# Nanobody design review: a DUF4326 domain-containing protein

The target was a DUF4326 domain-containing protein from Pseudomonadota. Its modelled site spanned largely hydrophobic strands, a helical surface with both nonpolar and charged side chains, and neighboring loops.

Target sequence: MSRPVRVQLSRQKGWRMPPNTVKVDRTSKWGNSHRIGDDIIVFGGAKAVEVLRNIDAAQAVEAFRTDAARLPPTVWERLRGKNLACWCKIGSPCHADVLLELANAPAQPPGAET

Starting nanobody sequence: EVQLVESGGGLVQPGGSLTLSCAASGFTSDIYVMAWYRQAPGKKRELVAGVLSDGTTVYMDSVKGRFTISRDNAKNSVYLQMNSLRAEDTAVYYCAARDYENLLIEYWGQGTLVTVSS

Modelled complex:
């Protein structure tokens, strides 16, 4: 069985969305509301709250990760086993990678008791 | 649906004060964070102040000591008390919020204009 992957959306003629794929760009509820160039509030870590100004792509994705990690795991069930499509270039920081991790995280490992 | 409605903007002289209010409605879960942003003509929108549901606050350096953000969780409202206003505080002020159910979505109001005129 193939693992879910990140897919790059394209407007190129002849390009088609792969089967079993969900769009997670800003037109969906799964989009990253943190934009490059924004000022954002960052939570967690040694400081409870801090502000980052004029953020870059990696900072936008890390802020997304921090926000998403606070949500219950049931939020991600709809995305489990699905490819996730976004406009970001493959290899660049993208919130779709965070969503893949969260949606396809393994259950508690069996055999924890001894 | 979700709505954020700002009020309290207006024309004020330098050194004056205003209180901005933002009332949130239509949220189906607790609001995690509420914030005020502002955008002056020709400039990027910037974060002015934010407050979490636990009362934790942040401020931009230029407004510390002059502005106070507060929230009333029961009314889903956030307030910005602006004192010692300066010409550079002139901007459209926007309320923003995120809730726990849809933390990935940021909701915005329509904005309220504050003009500090010398």
């Amino acid at each position: 069985m193939s693992r879910p992957v990140r897919v790059q959306l394209s407007r190129q003629k002849g390009w088609r969305m792969p089967p079993n794929t969900v769009k997670v760009d800003r037109t969906s509820k799964w989009g990253n509301s943190h934009r490059i160039g924004d000022d954002i509030i960052v939570f967690g870590g040694a400081k409870a709250v801090e502000v980052l100004r004029n953020i870059d792509a990696a900072q936008a994705v890390e802020a997304f990760r921090t926000d998403a990690a606070r949500l219950p795991p049931t939020v991600w069930e709809r995305l489990r086993g699905k490819n996730l499509a976004c406009w970001c270039k493959i290899g660049s920081p993208c919130h779709a990678d965070v969503l893949l991790e969260l949606a396809n995280a393994p259950a508690q490992p069996p055999g924890a008791e001894t | 649906e979700v709505q954020l409605v700002e009020s309290g903007g207006g024309l004020v002289q330098p050194g004056g004060s205003l209180t901005l209010s933002c009332a949130a409605s239509g949220f189906t879960s607790d609001i995690y964070v509420m914030a005020w942003y502002r955008q002056a003509p020709g400039k990027k929108r910037e974060l002015v102040a934010g407050v979490l549901s636990d009362g934790t606050t942040v401020y931009m350096d230029s407004v510390k000591g002059r502005f106070t953000i507060s929230r009333d969780n029961a009314k889903n409202s956030v307030y910005l008390q602006m004192n010692s206003l300066r010409a550079e505080d002139t901007a459209v002020y926007y309320c923003a919020a995120r809730d726990y159910e849809n933390l990935l979505i940021e909701y915005w109001g329509q904005g309220t204009l504050v003009t500090v005129s010398s």

All structures and binding outcomes here were predicted by a model, not measured. Each mutant was made from the running best, initially the starting nanobody. Mutations always refer to the binder, and numbering is sequential along each chain rather than by an antibody scheme.

## The strand face and the helical surface

The V33M/V58M variant was predicted to bind far worse than the starting design. In CDR1, V33 had rested against target F43, while V58 in CDR2 had met target I41, V49 and V51. The mutant could not be placed reliably, perhaps because longer methionines crowded these strands.

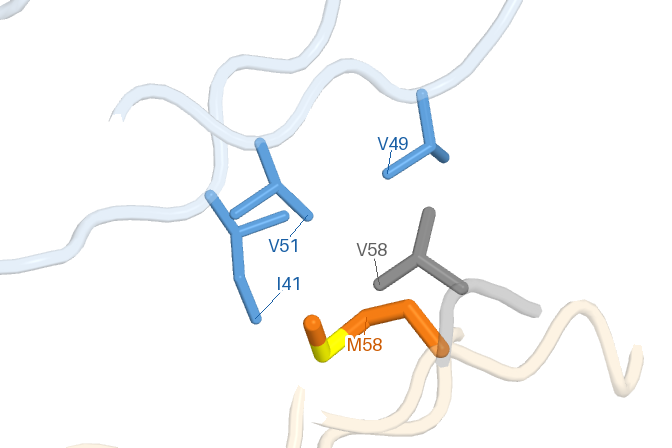
V58M beside target I41, V49 and V51, with the old side chain gray, the new one orange and target residues blue. These views use one predicted model apiece and draw its polar contacts as dashes; the text goes by what most predictions agree on, which may be fewer bonds.

The binder with Y32W/L52W/L104Y/I105Q was expected to bind far less avidly than the running best. Y32 had contacted target F43 and R70, and L52 had covered target F43 and V49. In CDR3, L104 had nestled among target F64, A68, L71 and W76, with I105 against target K29. No dependable complex emerged; the larger aromatics may have overfilled their sites.

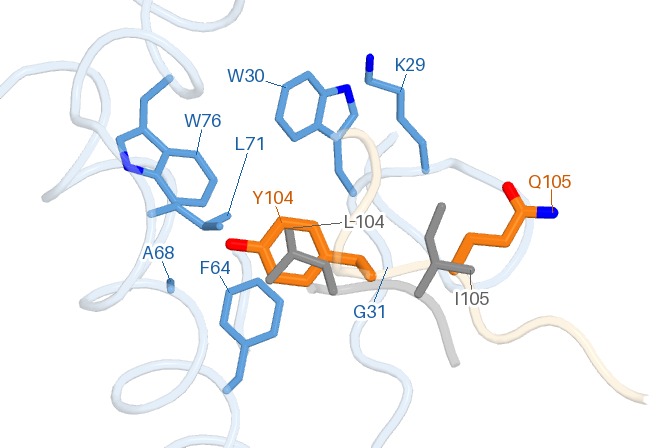
L104Y and I105Q with target K29, F64, A68, L71 and W76.

The Y32L/R98T form gripped the target less tightly in the model. L32 still reached target F43 but lost the hydrogen bond to target R70. T98 replaced neither arginine's salt bridge to target D67 nor its hydrogen bonds to target S33 and H34. Binder L104 also lost contacts, suggesting that R98 had helped seat CDR3.

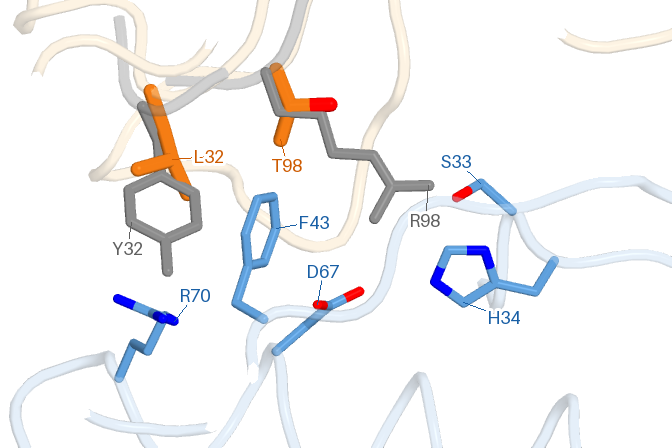
Y32L and R98T with target S33, H34, F43, D67 and R70.

The V33I/V58M variant was computed to bind far worse. The valines' packing on the target strands gave way to an uncertain placement, even with a more conservative change at position 33. V58M, shared with the first mutant, became the likelier culprit, although it was never tested alone.

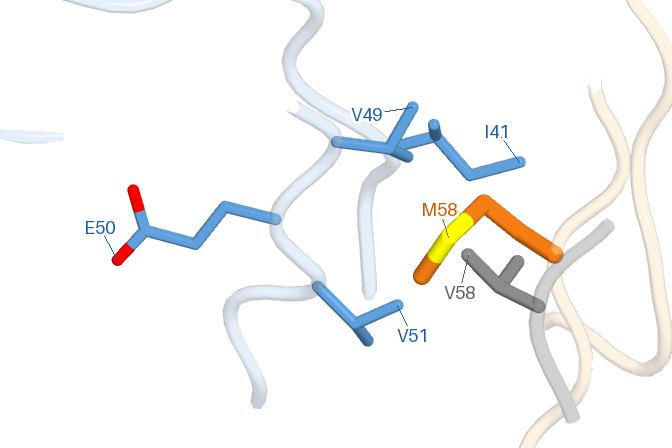
V58M with target I41, V49, E50 and V51.

With Y32L/V58I/R98K/Y100F, the binder was expected to bind about as avidly as the running best, and the mutations were not kept. I58 retained target I41 and V51 but not V49, and F100 only grazed target R70. K98 preserved the salt bridge to target D67 without arginine's hydrogen bonds. Since Y32L was tolerated here, the earlier Y32L/R98T loss probably reflected the missing charge at position 98.

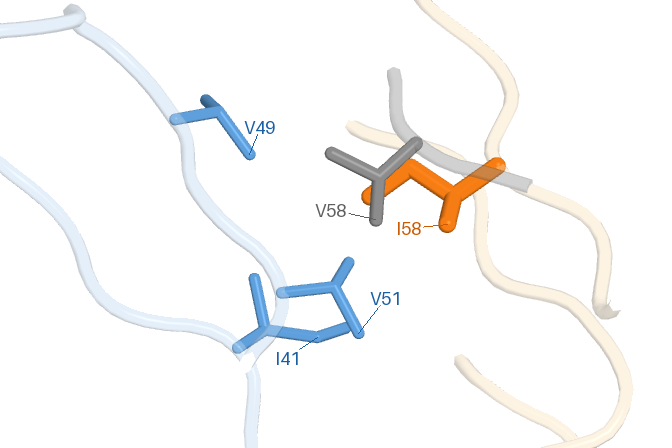
V58I with target I41, V49 and V51.

## CDR3 and the neighboring binder loops

The T56S/R98L/L103V/I105F form had a weaker predicted grip. T56 in CDR2 had touched target V49, while L103 and I105 had lain against target R70 and K29, respectively. The new contacts were uncertain, but leucine at position 98 could not pair with the charge of target D67, a plausible cost.

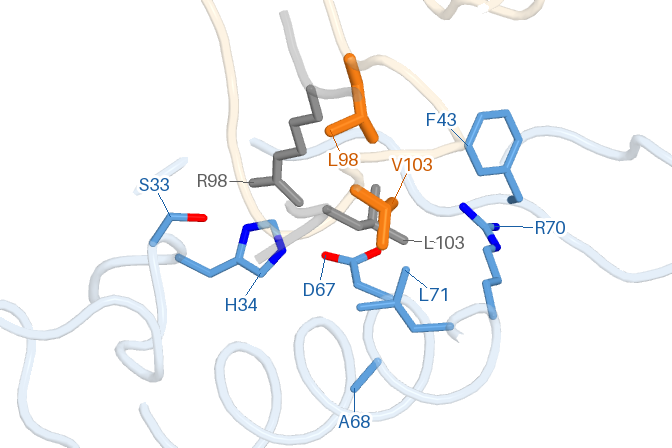
L103V and R98L with target S33, H34, D67 and R70.

The Y32R/L52F/V58I/L103I variant was predicted to bind worse. The original residues had covered the target's hydrophobic strands and R70, and no reliable arrangement replaced them. R32 may have been repelled by target R70, or F52 may have been too bulky beside target F43.

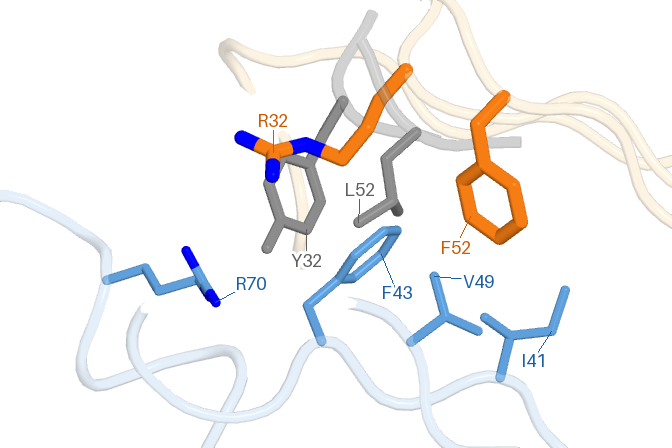
Y32R and L52F with target I41, F43, V49 and R70.

The binder with A35L/R98H/L104Y/I105Y was expected to bind far less avidly, and its position on the target was unresolved. A35, at the end of CDR1, had only brushed target I41. Mostly neutral histidine was probably a poor partner for target D67, while the tyrosines added bulk at the target's nonpolar patch and near its K29.

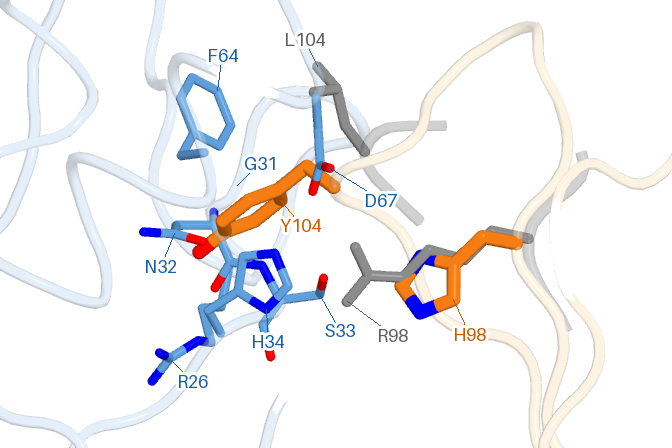
L104Y and R98H, laid onto the earlier design's pose, with target S33, H34, F64 and D67.

The Y32L/R98K/L103Y/E106I form gripped about as tightly in the model and was not carried forward. K98 again paired with target D67. Y103 spread across target F43, D67 and R70, where leucine had met only R70, and I106 settled against target S33. Lost hydrogen bonds from binder positions 32 and 98 may have offset this extra packing.

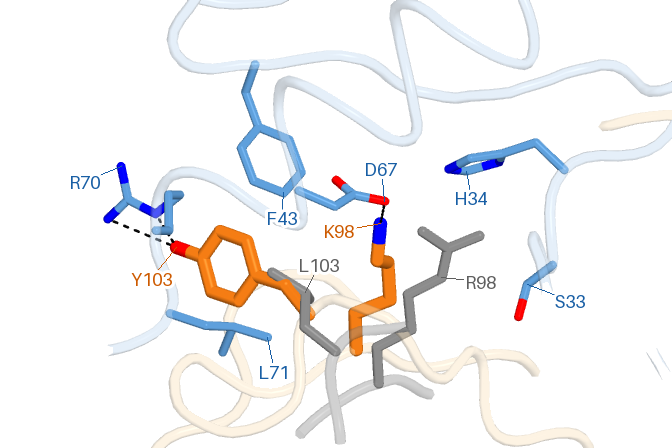
L103Y and R98K with target S33, H34, F43, D67 and R70.

The L52F/R98I/L104S/E106V variant was computed to bind far worse, with no trustworthy placement. I98 removed the charge facing target D67, and small, polar S104 could hardly replace leucine against target F64, L71 and W76. Either could explain the decline, as could added bulk at binder position 52.

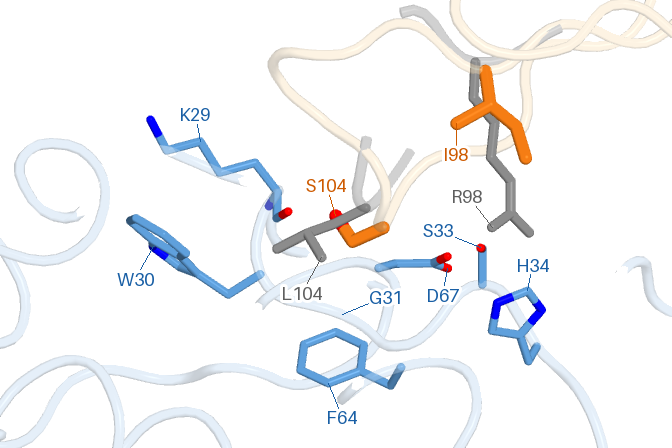
L104S and R98I, laid onto the earlier design's pose, with target S33, H34, F64 and D67.

## The target loop around S33 and H34

The binder with I105R/E106K was expected to bind more avidly, and it became the running best. In CDR3, E106 had only skimmed target S33, whereas K106 packed against it, hydrogen-bonded to target H34 and formed a salt bridge with target D38. R105 gave up the contact with target K29, and binder R98 lost its hydrogen bonds to the loop. Reversing the charge near target D38 seemed the likeliest benefit, though neither mutation was isolated.

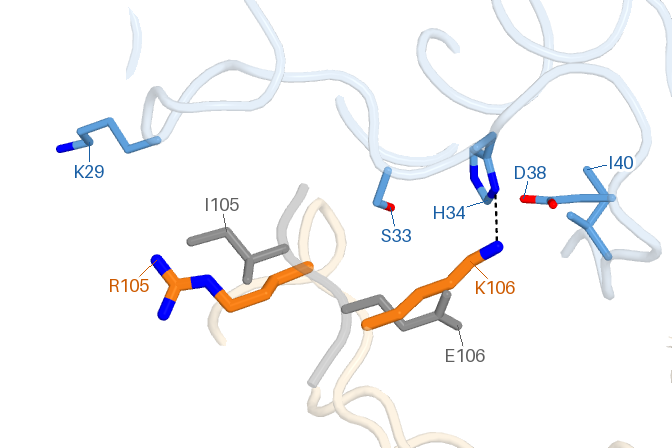
E106K and I105R with target K29, S33, H34, D38 and I40.

The V58W/L103W/R105F/K106F form had a far weaker predicted grip than this new running best and could not be positioned with confidence. F106 could not reproduce lysine's polar bonds to target H34 and D38. The tryptophans may also have crowded the target strands and R70.

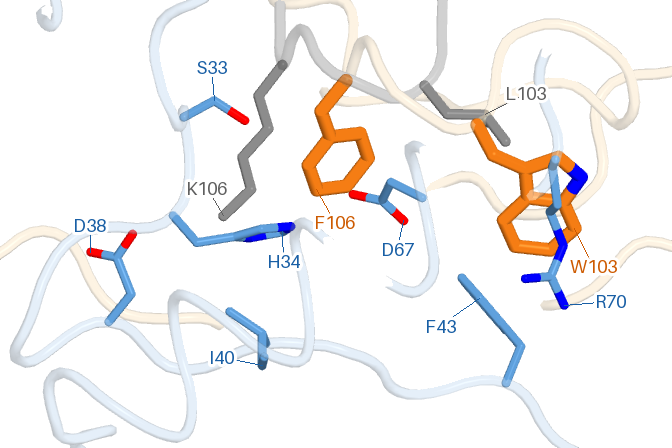
L103W and K106F with target S33, H34, D38, D67 and R70.

## The target helix around D67 and R70

The Y32M/R98K/Y100Q/L103Y variant was predicted to bind far better, and its mutations joined I105R/E106K in the running best. Y103 lay against target D67 as well as R70, and K98 kept the salt bridge to D67. M32 only grazed target F43 and R70, while Q100 brushed target L71. Binder L52 and T56 regained their packing on target V49. These modest shifts did not explain so large a gain. R98K and L103Y had already appeared together without net benefit, so the accompanying residues probably mattered.

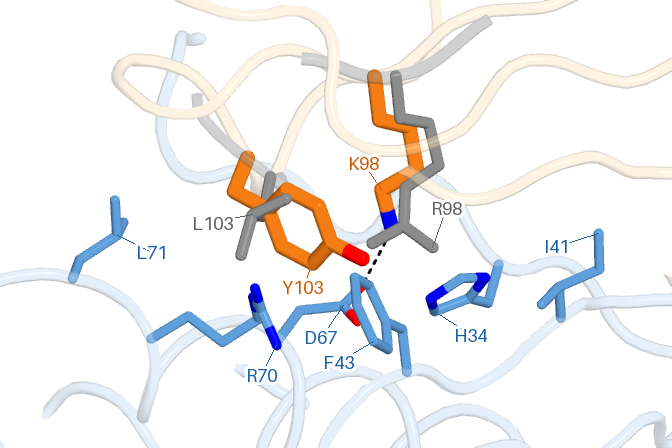
L103Y and R98K with target H34, F43, D67, R70 and L71.

With A35L/Y103N, the binder was expected to bind far less avidly than the running best. L35 packed more fully against target I41, and N103 hydrogen-bonded to the backbone of target D67 and touched target L71. However, position 103 no longer covered target R70, and binder T56 left target V49. The new contacts apparently did not compensate.

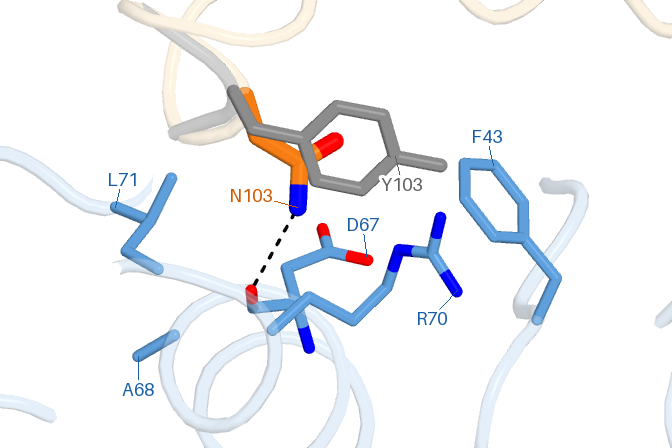
Y103N with target F43, D67, A68, R70 and L71.

The K98V/Y103H form gripped far less tightly in the model. V98 lost the salt bridge to target D67 and found no lasting partner. H103 still covered target D67 and R70, adding target L71 and a hydrogen bond to the D67 backbone. The missing charge was therefore the more likely cause.

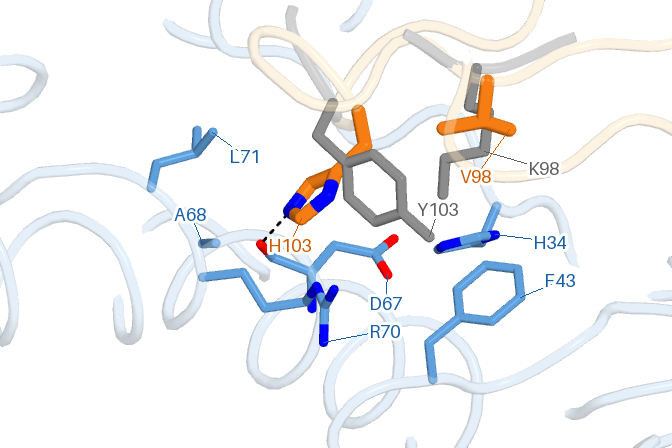
Y103H and K98V with target H34, D67, R70 and L71.

The Y59I/Q100M/Y103V/L104Y variant was computed to bind far worse. Positions 59, in CDR2, and 100 made only marginal contact, if any. V103 lost target R70, while Y104 gained a backbone-to-backbone hydrogen bond with target S33 but lost target D67 and A68. Framework L47 also lost its hydrogen bond to target R53, suggesting that the reshaped CDR3 had shifted the binder.

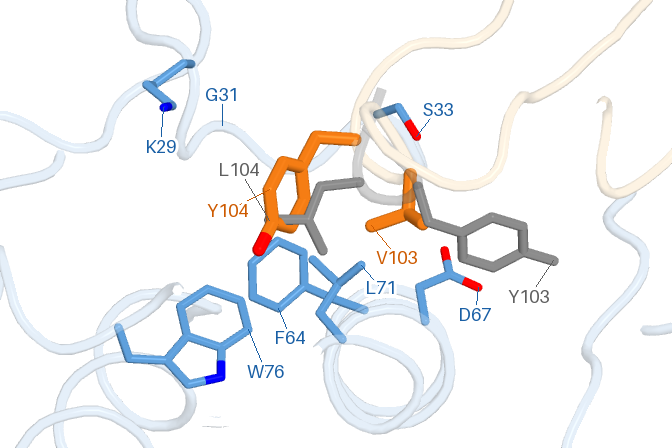
L104Y and Y103V with target S33, F64, D67, L71 and W76.

## The whole interface

The best design carried Y32M/R98K/Y100Q/L103Y/I105R/E106K. It was predicted to bind far better than the start, with a confidently modelled interface.

Final sequence: EVQLVESGGGLVQPGGSLTLSCAASGFTSDIMVMAWYRQAPGKKRELVAGVLSDGTTVYMDSVKGRFTISRDNAKNSVYLQMNSLRAEDTAVYYCAAKDQENYLRKYWGQGTLVTVSS

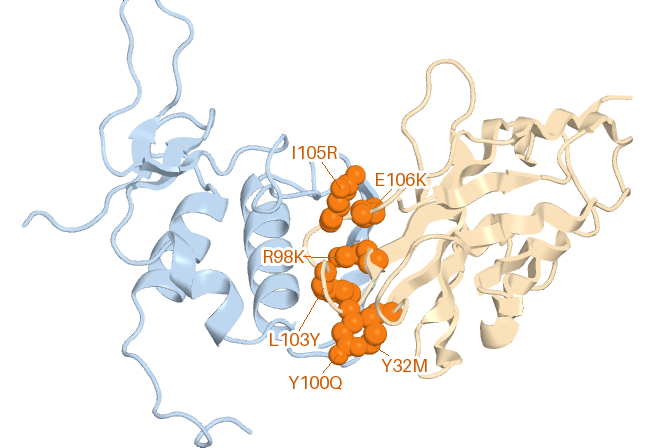
The final complex, with the target pale blue, the binder pale orange and side chains that differ from the start as orange spheres.

Because mutations always came in groups, preferences at single positions remained inferences. In CDR3, the predictions favored lysine or arginine at 98 opposite target D67, tyrosine at 103 across target D67 and R70, and leucine at 104 against target F64, A68, L71 and W76. Lysine at 106 looked useful near target D38, although that salt bridge was not among the final model's main contacts.

On the target strands, the predictions favored the binder's original V33, L52, T56 and V58, all modest in size. Framework Y37, K44 and L47 supplied hydrogen bonds and were never varied. The predictions argued against mutants that removed the positive charge at 98, put tyrosine or serine at 104, or added substantial bulk at 35, 52 or 58.